Biochemist: Which surface of the target does this nanobody cover?

Structural biologist: Mainly one face of a helix, along with the nearby N-terminus and a neighboring stretch of chain. The target is a nucleoside 2-deoxyribosyltransferase from the Parcubacteria group. Every structure and outcome here is computed, and nothing is measured.

Biochemist: The target sequence is: MTYDYFVASRFRNKDFILPFVKQLREKGKTVYCFLETEPSQQYVGGLDADAEESMKQFEAITDYRNDPRVREIFETDMTALHASDTLVLLLPAGRSSHVEAGVAYGLDKKLVLVGEQKETESLYLIFNEVYNTADEFFNSI

The starting nanobody is: QVQLVESGGALVQPGGSLRLSCAASGFTSDILMMRWYRQAPGKEREWVAGMNLVLKRISYEDSVKGRFTISRDDARNTVYLQMNSLKPEDTAVYYCNVFSGREYWGQGTQVTVSS

The two are predicted to dock like this:
């Protein structure tokens, strides 16, 4: 597989995601991170953009089914997911990352949840391993 | 070292044809996607065509469907863009893009469609 880990979360969580990805790479892991891709940087405003404003602008795209930039993000994310061993969902996470976790489950990938889920959600049984904090996860690997 | 070398750009008349090539070398990770983009003067770079080697899909931007064909020589890691029925609006610098762990870009090749 091209990637050891596929990191799934939401753009607004980037201040947690980026250190997490860095620490994985320091342990010698190959990591796909959606925040680092050309499509994400080009139209969601890059890593230094205001995350809330950038996501509002992205969410305001009409006719998303025919928008080539939306298709480009979708193709990049799905291709990387297929080429990954393990998906790690970093809470808090959004709709897109939960869909990616469902796809990973359907592909028989290993799934790891990092973060606290306060309310019961039956579909979270797709996760093979659950850690309340990043430190707990990193101690396990 | 990773290299992407485009070639085949030229001046052609409307209705003409061109074949662009992109020779890919030096990759240490699997190539996941091979794509063509173009950038016309004063415009943003736009996606034109893509070949997804993982999902086994070929796709095209709407304005080039039926006129452009992307293909690959597996033995040489070379991707092609056959461009038929060329129009003045196809005038642009065409860029090869490869996704392999991250994105890589070629230097571009100029296509000019003018009478």
């Amino acid at each position: 597989m091209t990637y050891d880990y596929f990191v799934a979360s939401r753009f607004r969580n980037k201040d947690f995601i980026l250190p997490f990805v860095k620490q994985l790479r320091e342990k010698g892991k190959t990591v796909y991170c959606f925040l680092e891709t050309e499509p994400s940087q080009q139209y969601v405003g890059g890593l230094d953009a205001d995350a809330e404003e950038s996501m509002k602008q992205f969410e305001a795209i009409t006719d998303y089914r025919n928008d080539p930039r939306v298709r480009e993000i979708f193709e990049t994310d799905m291709t990387a997911l297929h080429a990954s061993d393990t998906l790690v969902l970093l809470l808090p996470a959004g709709r897109s990352s939960h869909v990616e976790a469902g796809v990973a489950y359907g592909l028989d990938k290993k799934l790891v949840l990092v973060g606290e889920q306060k309310e019961t959600e039956s579909l979270y049984l797709i996760f093979n391993e659950v850690y309340n904090t990043a430190d707990e996860f990193f101690n396990s690997i | 070292q990773v290299q992407l070398v485009e070639s085949g750009g030229a001046l052609v008349q409307p209705g003409g044809s061109l074949r662009l090539s992109c020779a890919a070398s030096g990759f240490t990770s699997d190539i996941l996607m091979m794509r063509w983009y173009r950038q016309a003067p004063g415009k943003e770079r736009e996606w034109v065509a893509g070949m997804n080697l993982v999902l086994k899909r070929i796709s095209y931007e709407d304005s080039v469907k039926g006129r452009f064909t992307i293909s690959r020589d597996d033995a040489r890691n070379t991707v092609y863009l056959q461009m038929n029925s060329l129009k003045p609006e196809d005038t642009a610098v065409y860029y090869c893009n490869v996704f392999s762990g991250r994105e890589y870009w070629g230097q571009g090749t100029q296509v000019t469609v003018s009478s």

Numbering is sequential along each chain, with no antibody scheme. Each round is compared with the baseline, the best design so far. What does the first substitution, N52D in CDR2, do?

Structural biologist: It ranks lower. Binder N52 hydrogen-bonds to target E75 and T79, while the variant has no reliable pose. Aspartate cannot donate a side-chain hydrogen bond and would put a negative charge beside E75, which probably explains the loss.

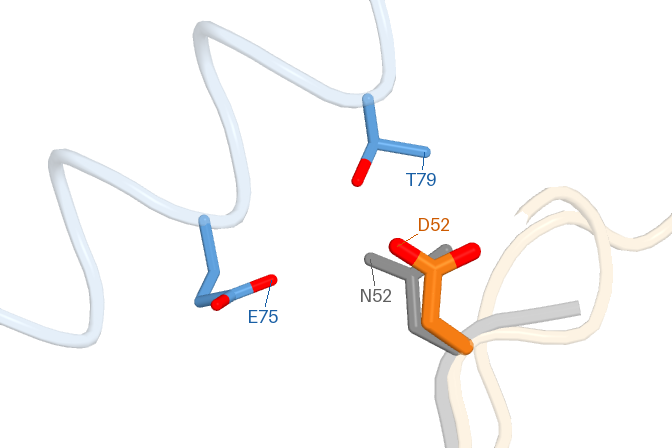
N52D is overlaid on the earlier pose near target E75 and T79, with the old side chain gray, the new one orange and target residues blue. In every panel, a dashed line is a polar contact in that particular model; the text follows the consensus of the predictions, so the two can differ.

Biochemist: What about G101Q in CDR3?

Structural biologist: The predicted effect is positive, and it becomes the baseline. Glycine offers only a backbone hydrogen bond to target Y3. Glutamine keeps it, adds one to the backbone of T2, and rests against both residues. It seems to use space that glycine leaves empty.

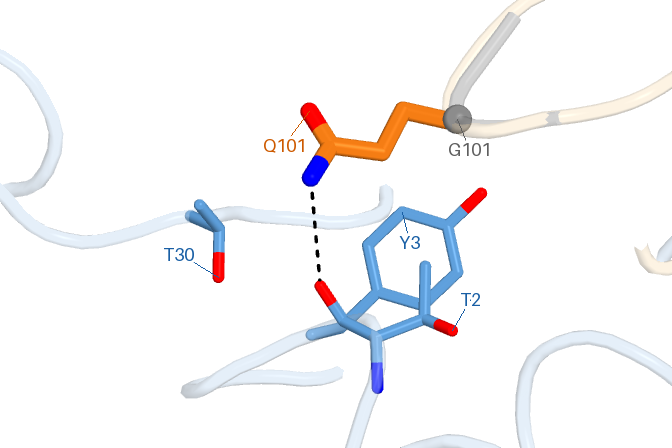
G101Q is shown with target T2, Y3 and T30.

Biochemist: And F99V, in the same loop?

Structural biologist: Predicted affinity is lower. The phenylalanine lies against target Y32 and T76, and valine, apparently too short, makes no lasting contact. Binder S100 gains a backbone hydrogen bond to target Y3, but binder Q101 loses its hold on Y3, and binder Y37 leaves target E72.

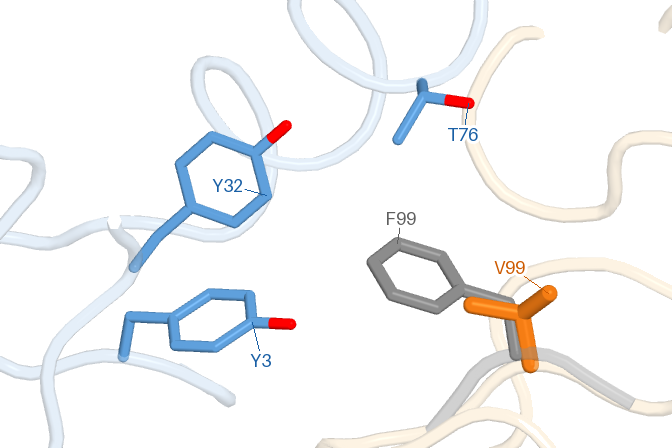
F99V is shown with target Y3, Y32 and T76.

Biochemist: How does V54I in CDR2 fare together with E103F in CDR3?

Structural biologist: The pair is predicted to be tolerated, with no real gain, so the baseline stays. Isoleucine covers target T79 and H82 as valine does. Binder E103 sits close to the like-charged target E38, and phenylalanine removes that pairing while touching T37, E38, P39 and T76. That looks favorable, so the contacts don't explain the tie.

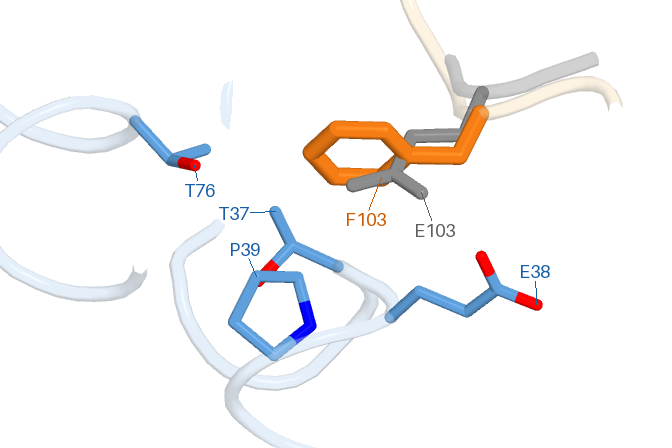
E103F is shown with target T37, E38, P39 and T76.

Biochemist: What happens with L32I in CDR1?

Structural biologist: It is predicted to be severely damaging. Binder L32 nestles against target T2, T79 and A83, and with isoleucine the complex cannot be placed with confidence. The two are isomers, so shape is the likely issue: isoleucine branches right next to the backbone.

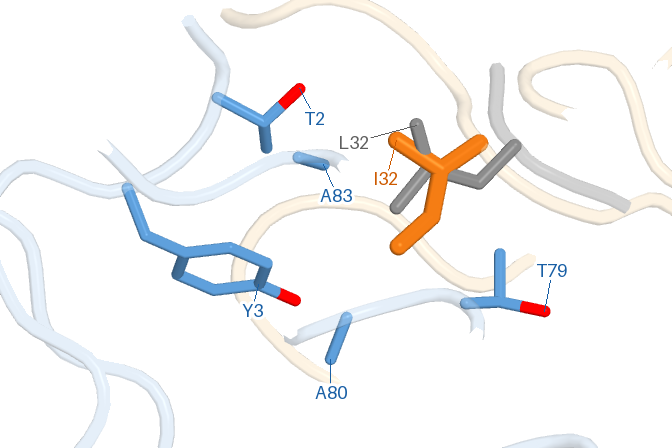
L32I is shown with target T2, Y3, T79, A80 and A83.

Biochemist: And R102Y in CDR3?

Structural biologist: It is superior by the score and joins G101Q in the baseline. Neither arginine nor tyrosine touches the target consistently, but binder S100 gains a backbone hydrogen bond to target Y3. The benefit may come through loop conformation, though that bond also appears with F99V and is no guarantee of improvement.

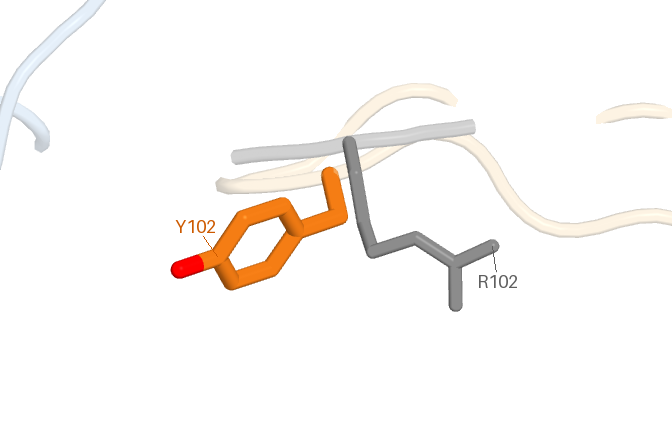
R102Y is shown with no target residue near enough to draw.

Biochemist: What comes of V54T in CDR2 with S100Y in CDR3?

Structural biologist: Together they rank far lower. Threonine keeps valine's contact with target T79 but loses H82. The tyrosine only grazes target T2, and the backbone hydrogen bond from position 100 to Y3 is gone. Added polarity at 54 or added bulk at 100 could be responsible, and this round can't separate them.

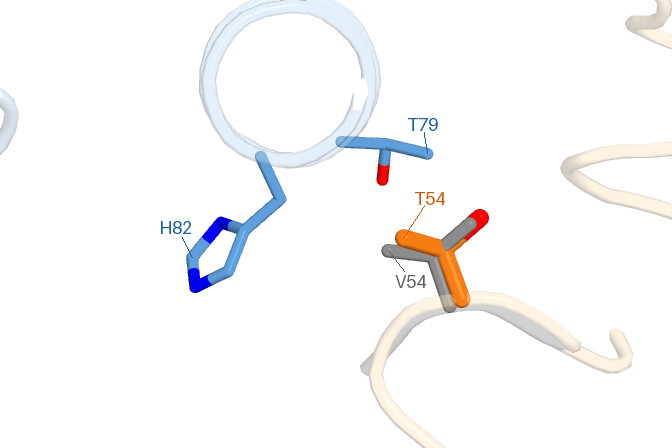
V54T is shown with target T79 and H82.

Biochemist: How about L32P in CDR1 with F99N in CDR3?

Structural biologist: The predicted effect is strongly negative. In the baseline, binder L32 meets target T79 and A83, and binder F99 meets target Y32 and T76. The variant yields no dependable pose. Proline constrains the backbone and asparagine replaces a hydrophobic ring with a small amide, so either could hurt.

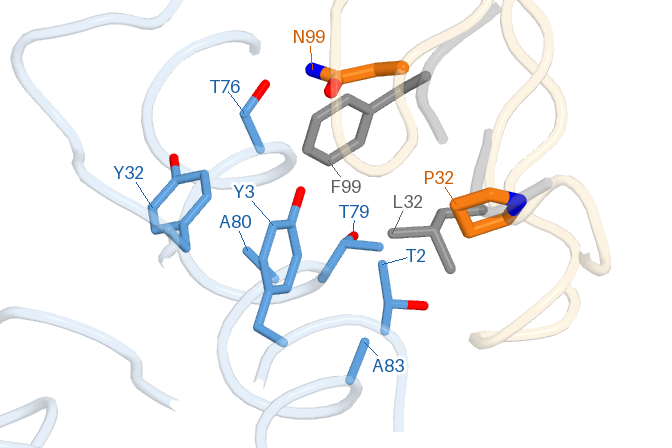
L32P and F99N are overlaid on the earlier pose near target T2, Y3, Y32, T76, T79, A80 and A83.

Biochemist: What does M34L in CDR1 do?

Structural biologist: Predicted affinity is essentially unchanged, and it isn't kept. Neither side chain engages the target, so a conservative hydrophobic swap plausibly matters little. Binder L32 picks up a contact with target T2, to no evident benefit.

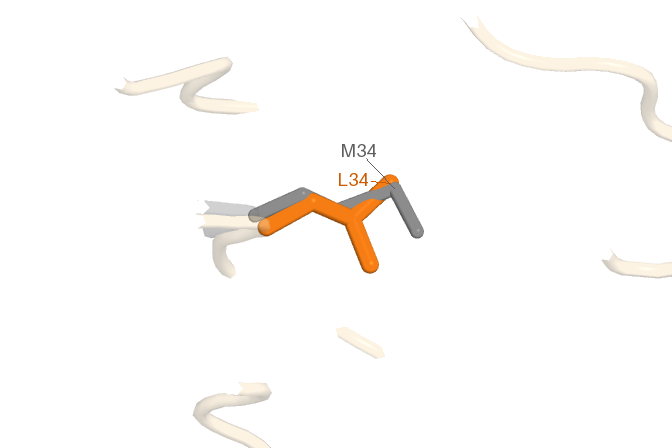
M34L is shown with no target residue within drawing range.

Biochemist: And D30E, also in CDR1?

Structural biologist: It ranks level with the baseline, which stays. Both acids just brush target T2, and binder L32 again gains a T2 contact. Lengthening a side chain at the rim, with the same charge, seems to make little difference.

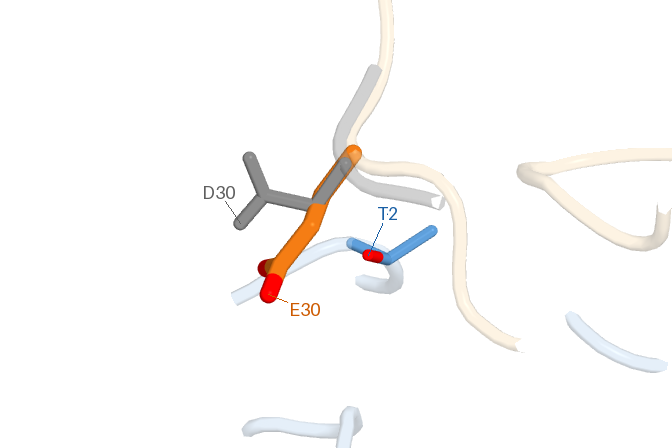
D30E is shown with target T2.

Biochemist: What about R57T in CDR2?

Structural biologist: The predicted effect is neutral, so arginine is retained. It forms a salt bridge with target E75, which threonine hardly reaches. Perhaps the bridge contributes little, as often happens when water competes for the charges.

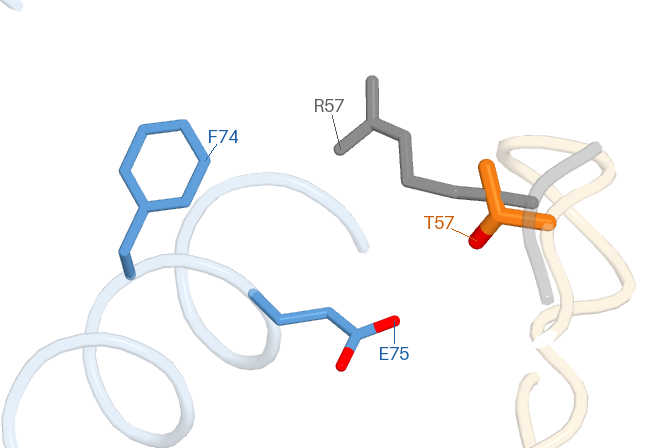
R57T is shown with target F74 and E75.

Biochemist: And L55P in that loop?

Structural biologist: It is far inferior by the score. The leucine leans on target H82, while the proline variant has no trustworthy pose. Proline has less reach and lacks a backbone NH, so it may both remove the contact and distort CDR2.

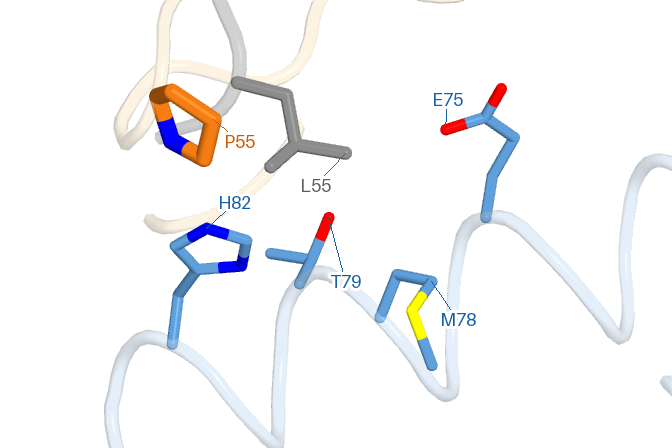
L55P is overlaid near target E75, M78, T79 and H82.

Biochemist: How does L55F in CDR2 do with F99L in CDR3?

Structural biologist: The pair is predicted to be advantageous, and both enter the baseline. Binder F55 extends leucine's H82 contact to target M78 and T79, a patch that plausibly suits a broad ring. Binder L99 gives up the packing against target Y32 and T76, only skimming Y3 and T76.

Elsewhere, binder R35 gains a salt bridge with target E72, and binder L32 trades T79 for T2 and Y3. Binder M33 loses target T76, and binder Y37 loses E72. With the interface shifting this much, neither substitution can be credited alone.

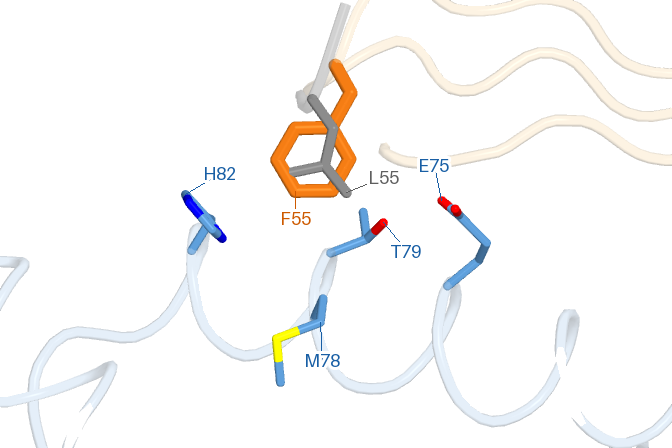
L55F is shown with target E75, M78, T79 and H82.

Biochemist: What does M33Q in CDR1 bring?

Structural biologist: Much lower predicted affinity. The methionine lies across target E75 and T79. Glutamine hydrogen-bonds to T76 instead, and binder Y37 gains a contact with target E38. I infer that these don't make up for the lost nonpolar packing on the helix.

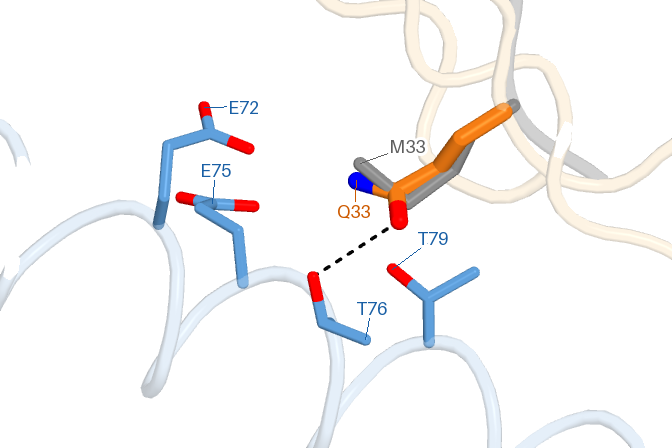
M33Q is shown with target E72, E75, T76 and T79.

Biochemist: And Q101D in CDR3?

Structural biologist: That ranks lower. In this baseline the glutamine rests on target T30, whereas aspartate makes only glancing contact with T2 and Y3. Binder M33 gains target T76 and binder Y37 gains E38, without rescuing it. Like glycine, aspartate may lack the reach, and its charge may also be a cost.

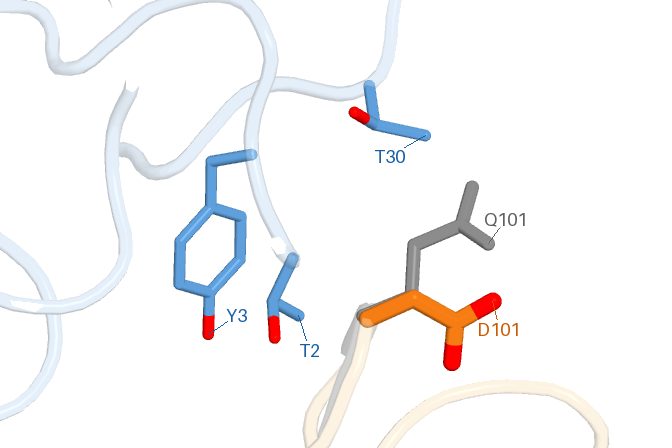
Q101D is shown with target T2, Y3 and T30.

Biochemist: What about L32E with R35K, both in CDR1?

Structural biologist: The combination is predicted to be very damaging. Binder L32 fits against target T2, Y3 and A83, while R35 forms a salt bridge with E72 and a hydrogen bond to T76. No convincing pose remains. Glutamate would put charge into a hydrophobic contact, and lysine may not reproduce both of arginine's interactions, but their shares are unknown.

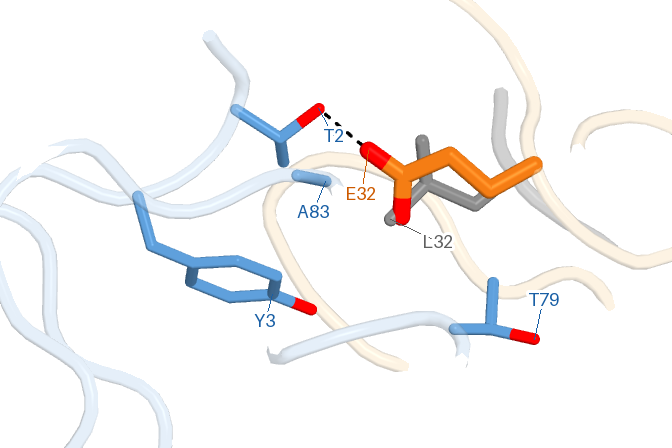
L32E is shown with target T2, Y3, T79 and A83.

Biochemist: Which design is best overall, then?

Structural biologist: The one carrying G101Q, R102Y, L55F and F99L. It ranks far higher than the start, with a confidently predicted interface.

Its sequence is: QVQLVESGGALVQPGGSLRLSCAASGFTSDILMMRWYRQAPGKEREWVAGMNLVFKRISYEDSVKGRFTISRDDARNTVYLQMNSLKPEDTAVYYCNVLSQYEYWGQGTQVTVSS

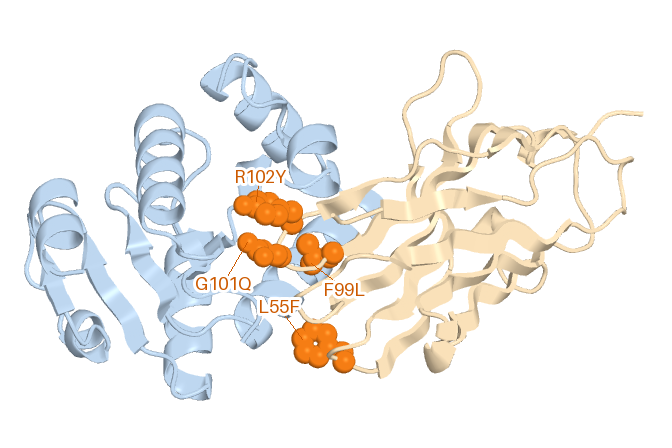
The whole final complex is shown with the target pale blue, the binder pale orange and side chains that differ from the start as orange spheres.

Biochemist: What does this target want from a binder?

Structural biologist: The predictions favor hydrophobic coverage of the helix and N-terminus: binder L32 against target T2, Y3 and A83, M33 across E75 and T79, and V54 on T79. They also favor F55 over target M78, T79 and H82, though only alongside L99 here.

Around that core, the preferred design has binder N52 hydrogen-bonding to target T79, R35 pairing with E72, and the S100 backbone bonding to Y3. CDR3 does best with a long, neutral glutamine at 101 and tyrosine at 102. Binder positions 30, 34 and 57 tolerate the changes tried.

The predictions argue against aspartate at binder 52 or 101, glutamine at 33, proline at 55, valine at 99, and even isoleucine at 32. V54T with S100Y, L32P with F99N, and L32E with R35K are disfavored as pairs. Above all, they favor preserving the shape and nonpolar character of the side chains lying on the helix.